The target is an NADPH-dependent FMN reductase-like domain-containing protein from Bacillales: MKILTLLGSSRKEGNTEFLTEQALSNITHTTIRLSDYHIEPITDMRHTESGFSSVHDDYEQLLELFLSHDIIIFATPIYWFGMSGQMKIFIDRWSQYLRDDRFNFKERLTQQRAYVITTGGSDPKLTGLPLIQQFGHIFDFVNMSFEDYIIGQAVKPGEIQQDSQALGKAAEWNSFFKNL

The starting design is a 71-residue minibinder: MEKRVSFKLEVIFRKGGRIKRVFNRKGKSVPADDPEAVRRALERLLRLLRTLKEDAGDDIEVEATIYRRER

Modelled complex:
Amino acid sequence: MKILTLLGSSRKEGNTEFLTEQALSNITHTTIRLSDYHIEPITDMRHTESGFSSVHDDYEQLLELFLSHDIIIFATPIYWFGMSGQMKIFIDRWSQYLRDDRFNFKERLTQQRAYVITTGGSDPKLTGLPLIQQFGHIFDFVNMSFEDYIIGQAVKPGEIQQDSQALGKAAEWNSFFKNL
Amino acid sequence: MEKRVSFKLEVIFRKGGRIKRVFNRKGKSVPADDPEAVRRALERLLRLLRTLKEDAGDDIEVEATIYRRER
């Protein structure tokens, strides 16, 4: 089983990244930190005569890497009750690639298993549920299996270490992934 | 035409009698005549409910309903 983390936070060693690394401790995996790459926001050309055109950025190489893994961890802080802007830009581009036969995009997504890790403040285990539901709708629409999620309580750097419940769940995931 | 079944989990979170959040999740449609697939589909939603309740904590009242649909 090949595991990839899609990391939507730009802050190195932030709470979301820390929680993700706990879940993957001593496990071979790939990380895409979206802030390290140039990804253009979608231009919606689905209803134009020409359809979508090529964009000169990093997206297609990242998409091929993403589609080549079996397990995807969507790791994002909670920003304004949603996913990070970088993660949203990555997912928005899916509209173009659902229409692009080169990637076999929909078929490959159907075979992947999705996990979500997110952190936030202001009672995130309730206020983060709209984001979890949003991921649920996204994954249902593309037939990607939504396996589980972790919501961690953290605002300031390092605060995730005080959420023993989230850390405990990350350890359960770690044990599960080691036995695949 | 093969009969299929799916489950839907609806959870209402209350504090002091007031609704704080409503959460919904629909499970995958599975063949109705495959008891193991039906059991696994239901078990996935029950695990999700356990996570929702554990995350909410002791001061939040959790009311859950599971709907079964056959098509």

The target's site has a helical stretch carrying the hydrophobic L126, L129 and I132, the polar Q133 and the acidic D140. A loop through F146, E147 and D148 leads to Y149 on a strand, with Q165, K169 and E172 on another helix. The binder meets this surface with two strands and a helix. Every structure and outcome here is computed, with binding predicted from a model's score for the interface rather than measured.

## Step 1: F23 and K28

Q: Binder F23 lies against target L129, I132 and Q133, and K28 grazes target S145. What do F23→Y and K28→N do?

A: Predicted binding is much weaker, and the model cannot place the binder reliably. Tyrosine's hydroxyl may suit this largely hydrophobic patch poorly.

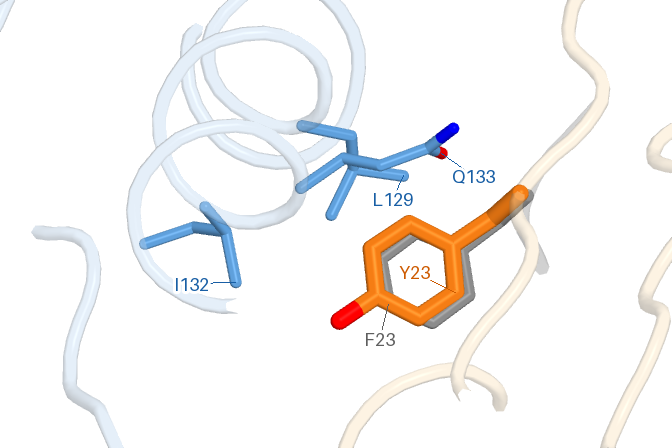
F23→Y beside L129, I132 and Q133, with the old side chain gray, the new one orange and target residues blue. Throughout, dashed lines are the polar contacts of just the one model drawn; the text follows the consensus of the predictions, so the two can differ.

## Step 2: R21 and K26

Q: Binder R21 hydrogen-bonds to the backbone of target L126 and rests on L129 and P130, while K26 brushes target D140. How do R21→L and K26→R fare?

A: The calculation favors them, and both are carried forward. The pose shifts: L21 meets target Q133, the backbone of R26 bonds to D140, and binder R47 gains a salt bridge to E147. Binder R25 loses its bridge to D140, and F23 leaves L129. Leucine may suit these partly hydrophobic surroundings, but neither mutation is tested alone.

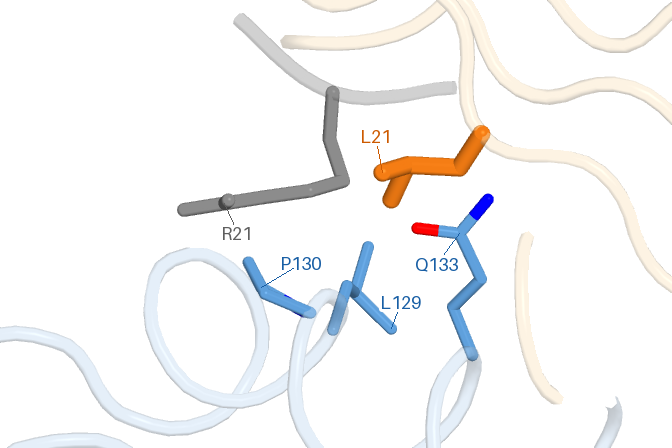
R21→L near target L129, P130 and Q133, with the old binder laid onto the new pose.

## Step 3: R44 and D55

Q: Binder R44 leans on target S145 and E147, while D55 touches target K125 and hydrogen-bonds to Q165. What follows from R44→S and D55→Y?

A: The variant is far less likely to bind, by the model, and its placement is uncertain. Both mutations remove a charge near an opposite one on the target, which may matter.

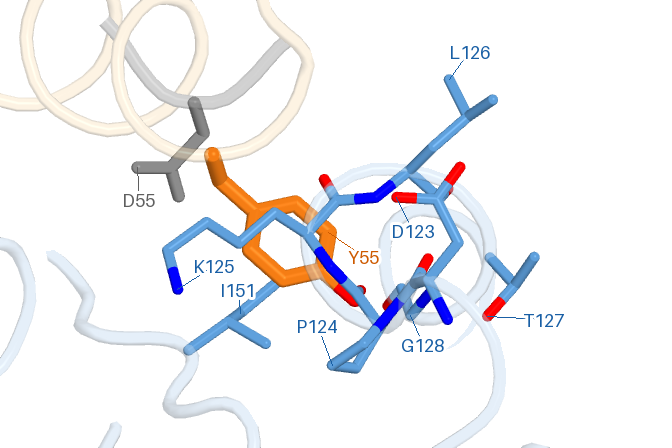
D55→Y near target K125, L126 and I151, overlaid on the earlier pose.

## Step 4: L52 and D59

Q: Binder L52 contacts target L129. D59 touches target L126 and sits near the like-charged D123. What about L52→F with D59→Y?

A: The pair is predicted to be very damaging, leaving no dependable pose. Any relief from charge repulsion may be outweighed by the bulk of two aromatic rings.

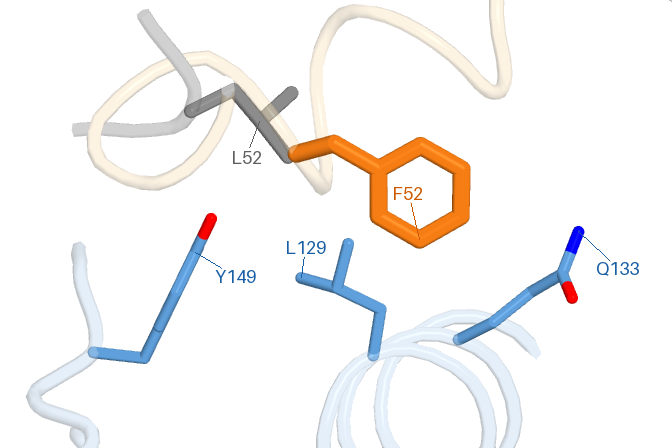
L52→F beside target L129, Q133 and Y149.

## Step 5: L48 and D55

Q: Binder L48 rests on target D148 and Y149, and D55 meets K125 and Q165. How does the model treat L48→N and D55→F?

A: It predicts much weaker binding and settles on no arrangement. Asparagine offers Y149 less hydrophobic surface, and phenylalanine cannot make aspartate's hydrogen bond. Either could be responsible.

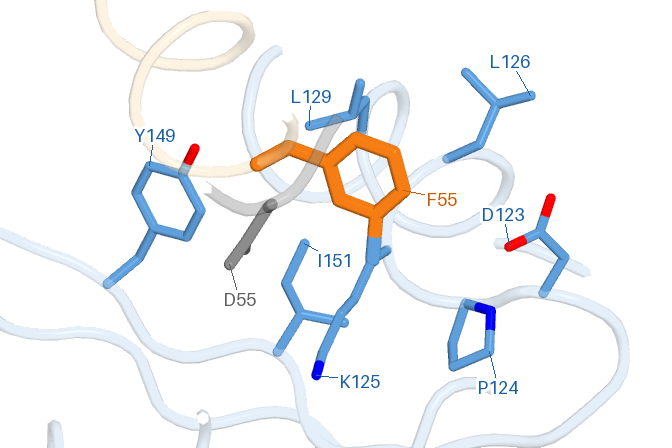
D55→F near target K125, L126 and Y149.

## Step 6: R40 and T51

Q: Binder R40 has no lasting contact, while T51 hydrogen-bonds to target D148 and K169 and touches Y149. What comes of R40→Y and T51→A?

A: By the score, the result is far inferior, with the docking left in doubt. Losing threonine's hydroxyl is a plausible cause, though R40→Y may contribute.

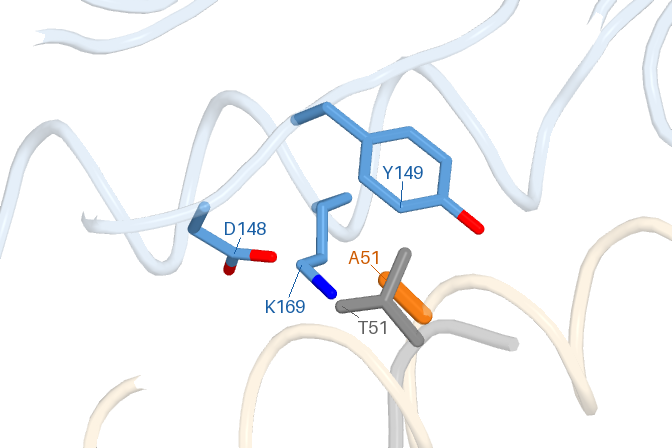
T51→A near target D148, Y149 and K169, overlaid on the earlier pose.

## Step 7: F13 and K28

Q: Binder F13 covers target L126 and L129, and K28 skims M144 and S145. What happens with F13→M and K28→R?

A: They are predicted to be tolerated, with little change, and are not kept. M13 touches only L126. R28 bonds to the backbone of target D140 and F141 but approaches the positive K106, so gains and losses may cancel.

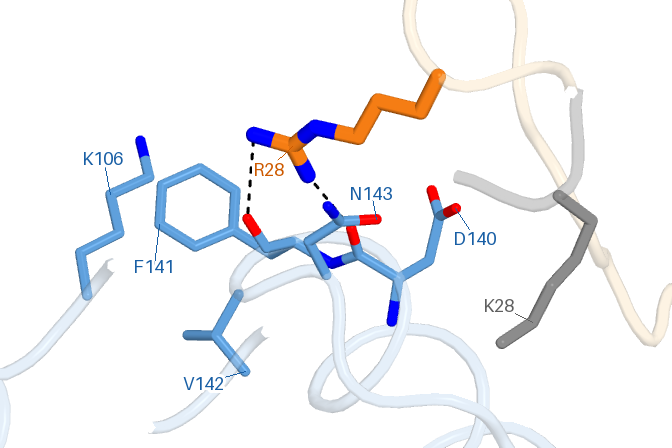
K28→R near target K106, D140 and F141, with the old binder laid onto the new pose.

## Step 8: V22 and L52

Q: Binder V22 just reaches target H137, and L52 sits against L129. How do V22→N and L52→F compare with the best design so far?

A: The calculation strongly disfavors them and yields no trustworthy complex. L52→F has now fared badly with two different partners, suggesting that a ring fits poorly here.

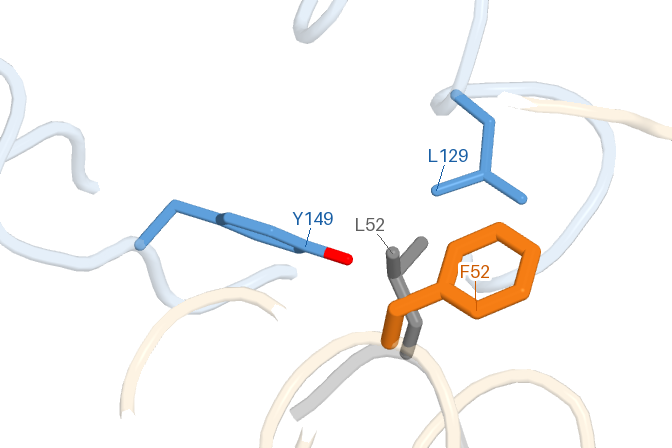
L52→F beside target L129 and Y149.

## Step 9: L48 and A56

Q: Binder L48 lies on target D148 and Y149, and A56 on L126. What is the effect of L48→I and A56→Q?

A: Binding becomes far less likely, by the model, and the pose is unresolved. Isoleucine is a conservative replacement, whereas glutamine may be too long and polar for alanine's place against L126.

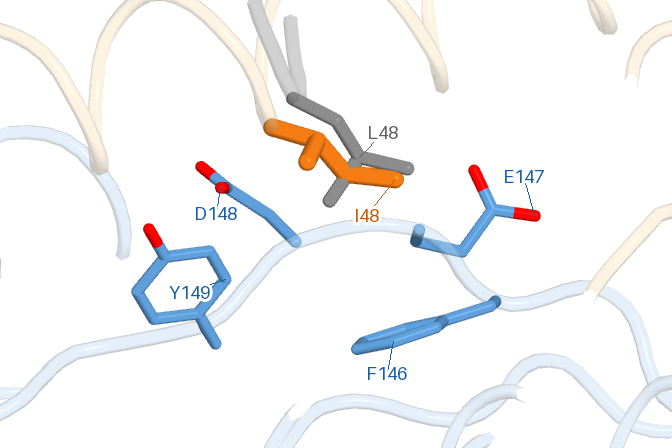
L48→I near target F146, D148 and Y149, overlaid on the earlier pose.

## Step 10: N24 and R26

Q: Binder N24 lightly contacts target D140, and R26 bonds to it through its backbone. Where do N24→L and R26→Y lead?

A: Predicted binding weakens sharply, with no reliable geometry. Tyrosine could make the same backbone bond, so the loss may instead reflect removing a positive charge near D140.

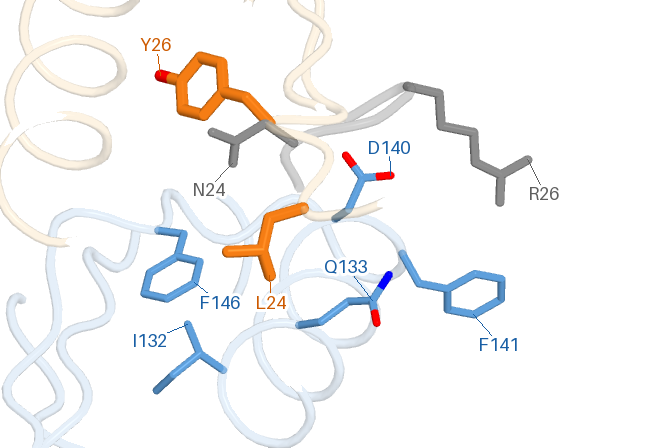
N24→L and R26→Y near target Q133, D140 and F141, overlaid on the earlier pose.

## Step 11: F23 and R40

Q: In the best design so far, neither binder F23 nor R40 touches the target consistently. What do F23→Y and R40→W change?

A: The variant is far inferior by the score, and its position is uncertain. The contacts do not explain this, though F23→Y and an aromatic residue at 40 have each appeared in an earlier setback.

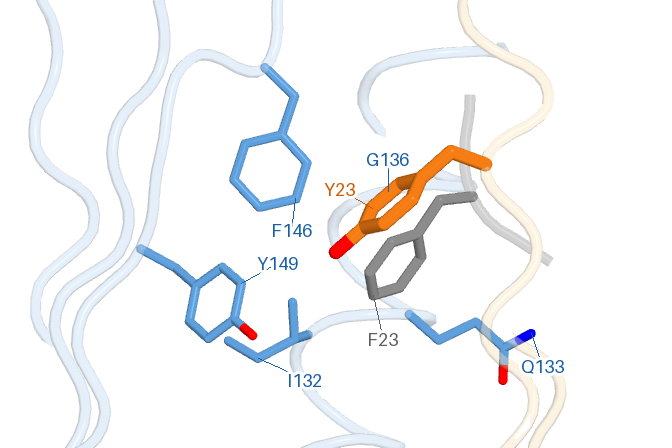
F23→Y near target I132, Q133 and F146.

## Step 12: T51 and D55

Q: Binder T51 hydrogen-bonds to target D148 and K169, and D55 to Q165 beside K125. What about T51→L with D55→Q?

A: These mutations are predicted to be highly damaging, and no convincing pose emerges. As in earlier steps, the missing hydroxyl at 51 or negative charge at 55 may be the reason.

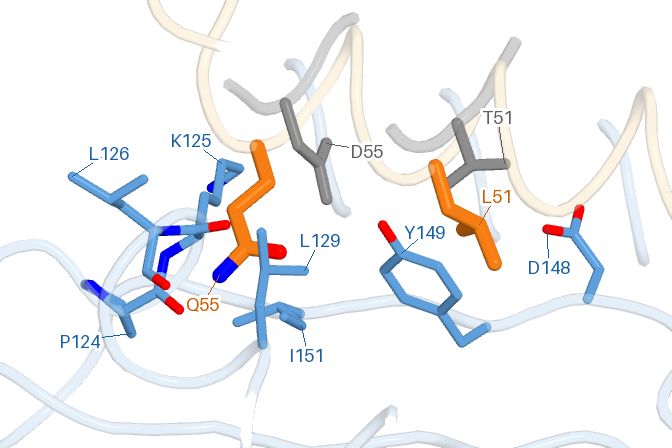
T51→L and D55→Q near target K125, D148 and Y149, overlaid on the earlier pose.

## Step 13: R44 and R50

Q: Binder R44 touches target S145 and E147, and R50 forms a salt bridge with E172. How do R44→Y and R50→A perform?

A: The calculation heavily disfavors the pair and cannot fix the binder's position. Both mutations take arginine away from a target glutamate, probably weakening the charge match.

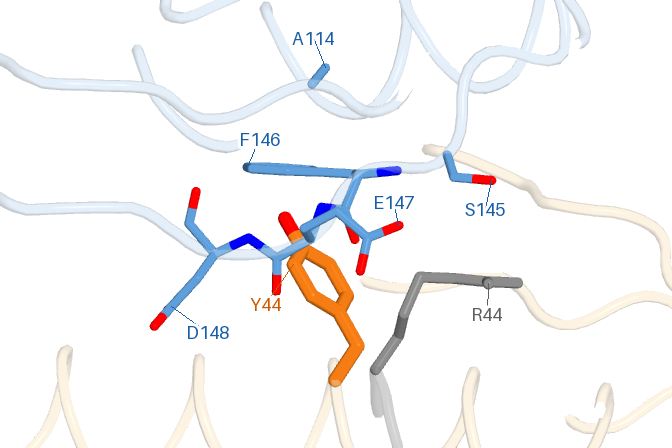
R44→Y near target S145, F146 and E147, overlaid on the earlier pose.

## Step 14: G27 and K28

Q: The backbone of binder G27 bonds to target D140, and K28 grazes M144 and S145. What results from G27→N and K28→F?

A: Predicted binding is far weaker, with no secure placement. The loop may need glycine's flexibility, or a long, positive side chain at 28.

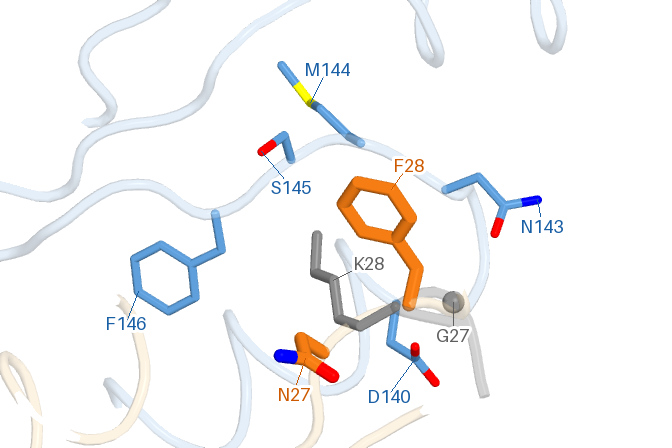
G27→N and K28→F near target D140, N143 and S145.

## Step 15: N24 and L48

Q: Binder N24 brushes target D140, and L48 contacts D148 and Y149. What happens when N24→L is paired with L48→I?

A: The design is far superior by the score, and both mutations are kept. The backbone of L24 bonds to target Q133, and I48 adds contact with F146. Binder R25 regains its salt bridge to D140 and lies along G136 and F146, although F13 leaves L126 and L21 leaves Q133.

The strand and helix seem to seat better around F146, but the credit cannot be divided. The setbacks in steps 9 and 10 may have come from A56→Q and R26→Y, or these two mutations may need each other.

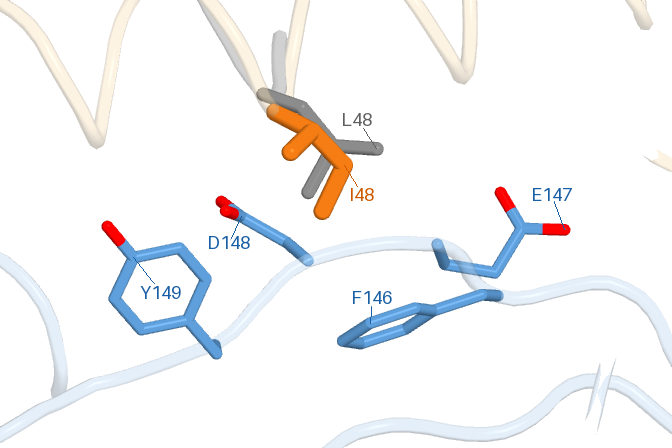
L48→I beside target F146, D148 and Y149.

## Step 16: K20 and R25

Q: Binder K20 makes no regular contact, while R25 bridges to target D140 and rests on G136 and F146. What do K20→V and R25→Y bring?

A: The model finds this variant much less likely to bind. V20 grazes target L126, and Y25 touches F146 and bonds to its backbone. However, the salt bridge disappears, as do the bonds from binder R26 and G27 to D140. Arginine may help hold that loop in place.

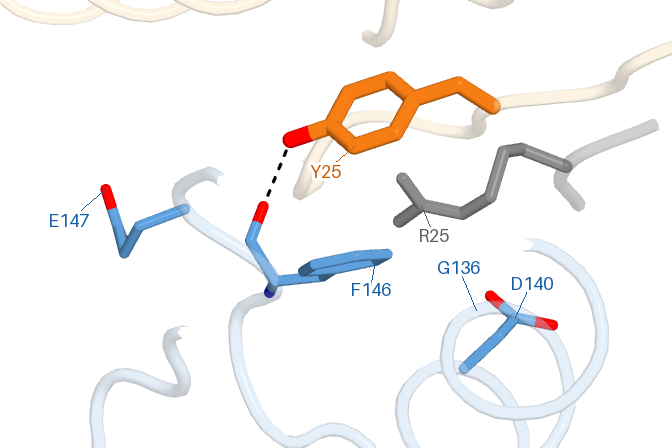
R25→Y near target G136, D140 and F146.

## Step 17: F13 and S29

Q: Binder F13 rests on target L129, and the backbone of S29 bonds to N143. How do F13→Y and S29→P turn out?

A: They are strongly disfavored by the calculation. Y13 reaches both L126 and L129, but P29 only skims N143, and binder K28 loses hold of target N143 and S145. Proline lacks a backbone NH and restricts the chain, so it may disrupt the loop.

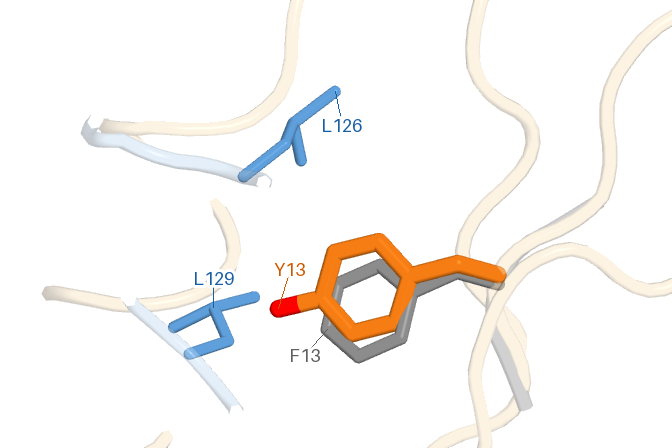
F13→Y beside target L126 and L129.

## What this target wants

The best design overall comes from step 15. It carries R21→L, N24→L, K26→R and L48→I, and has a confidently modelled interface and much stronger predicted binding than the start: MEKRVSFKLEVIFRKGGRIKLVFLRRGKSVPADDPEAVRRALERLLRILRTLKEDAGDDIEVEATIYRRER

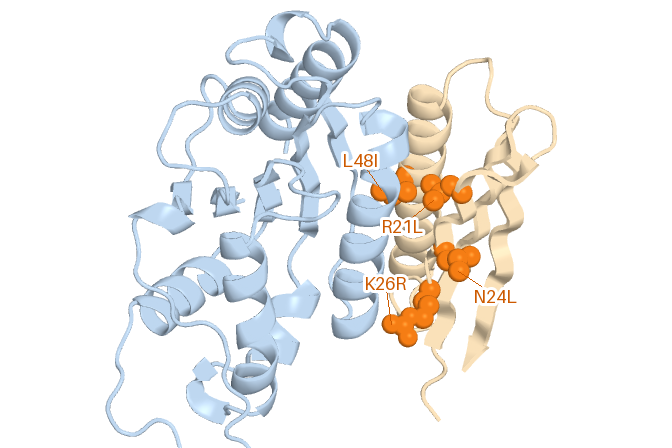
The final complex, with the target pale blue, the binder pale orange and side chains that differ from the start as orange spheres.

The predictions favor hydrophobic side chains over the target's nonpolar patches. Binder F13, L21 and L52 meet L129, I60 meets L126, F23 covers I132, and I48 lies against F146 and Y149.

Polar contacts surround these patches. Binder R25 pairs with target D140, while the backbone of L24 bonds to Q133 and that of the following loop to D140 and N143. Along the binder's helix, the predictions favor keeping arginines at 44 and 47 near target E147 and at 50 near E172. They also favor threonine at 51 for D148 and K169, and aspartate at 55 for K125 and Q165.

The calculation disfavors variants that replace those arginines at 25, 44 or 50, or remove the hydroxyl at 51 or the charge at 55. It also argues against tyrosine at 23, phenylalanine at 52, glutamine at 56, and aromatic residues or proline in the loop from 26 to 29. Because every step changes two residues, these preferences remain inferences from pairs.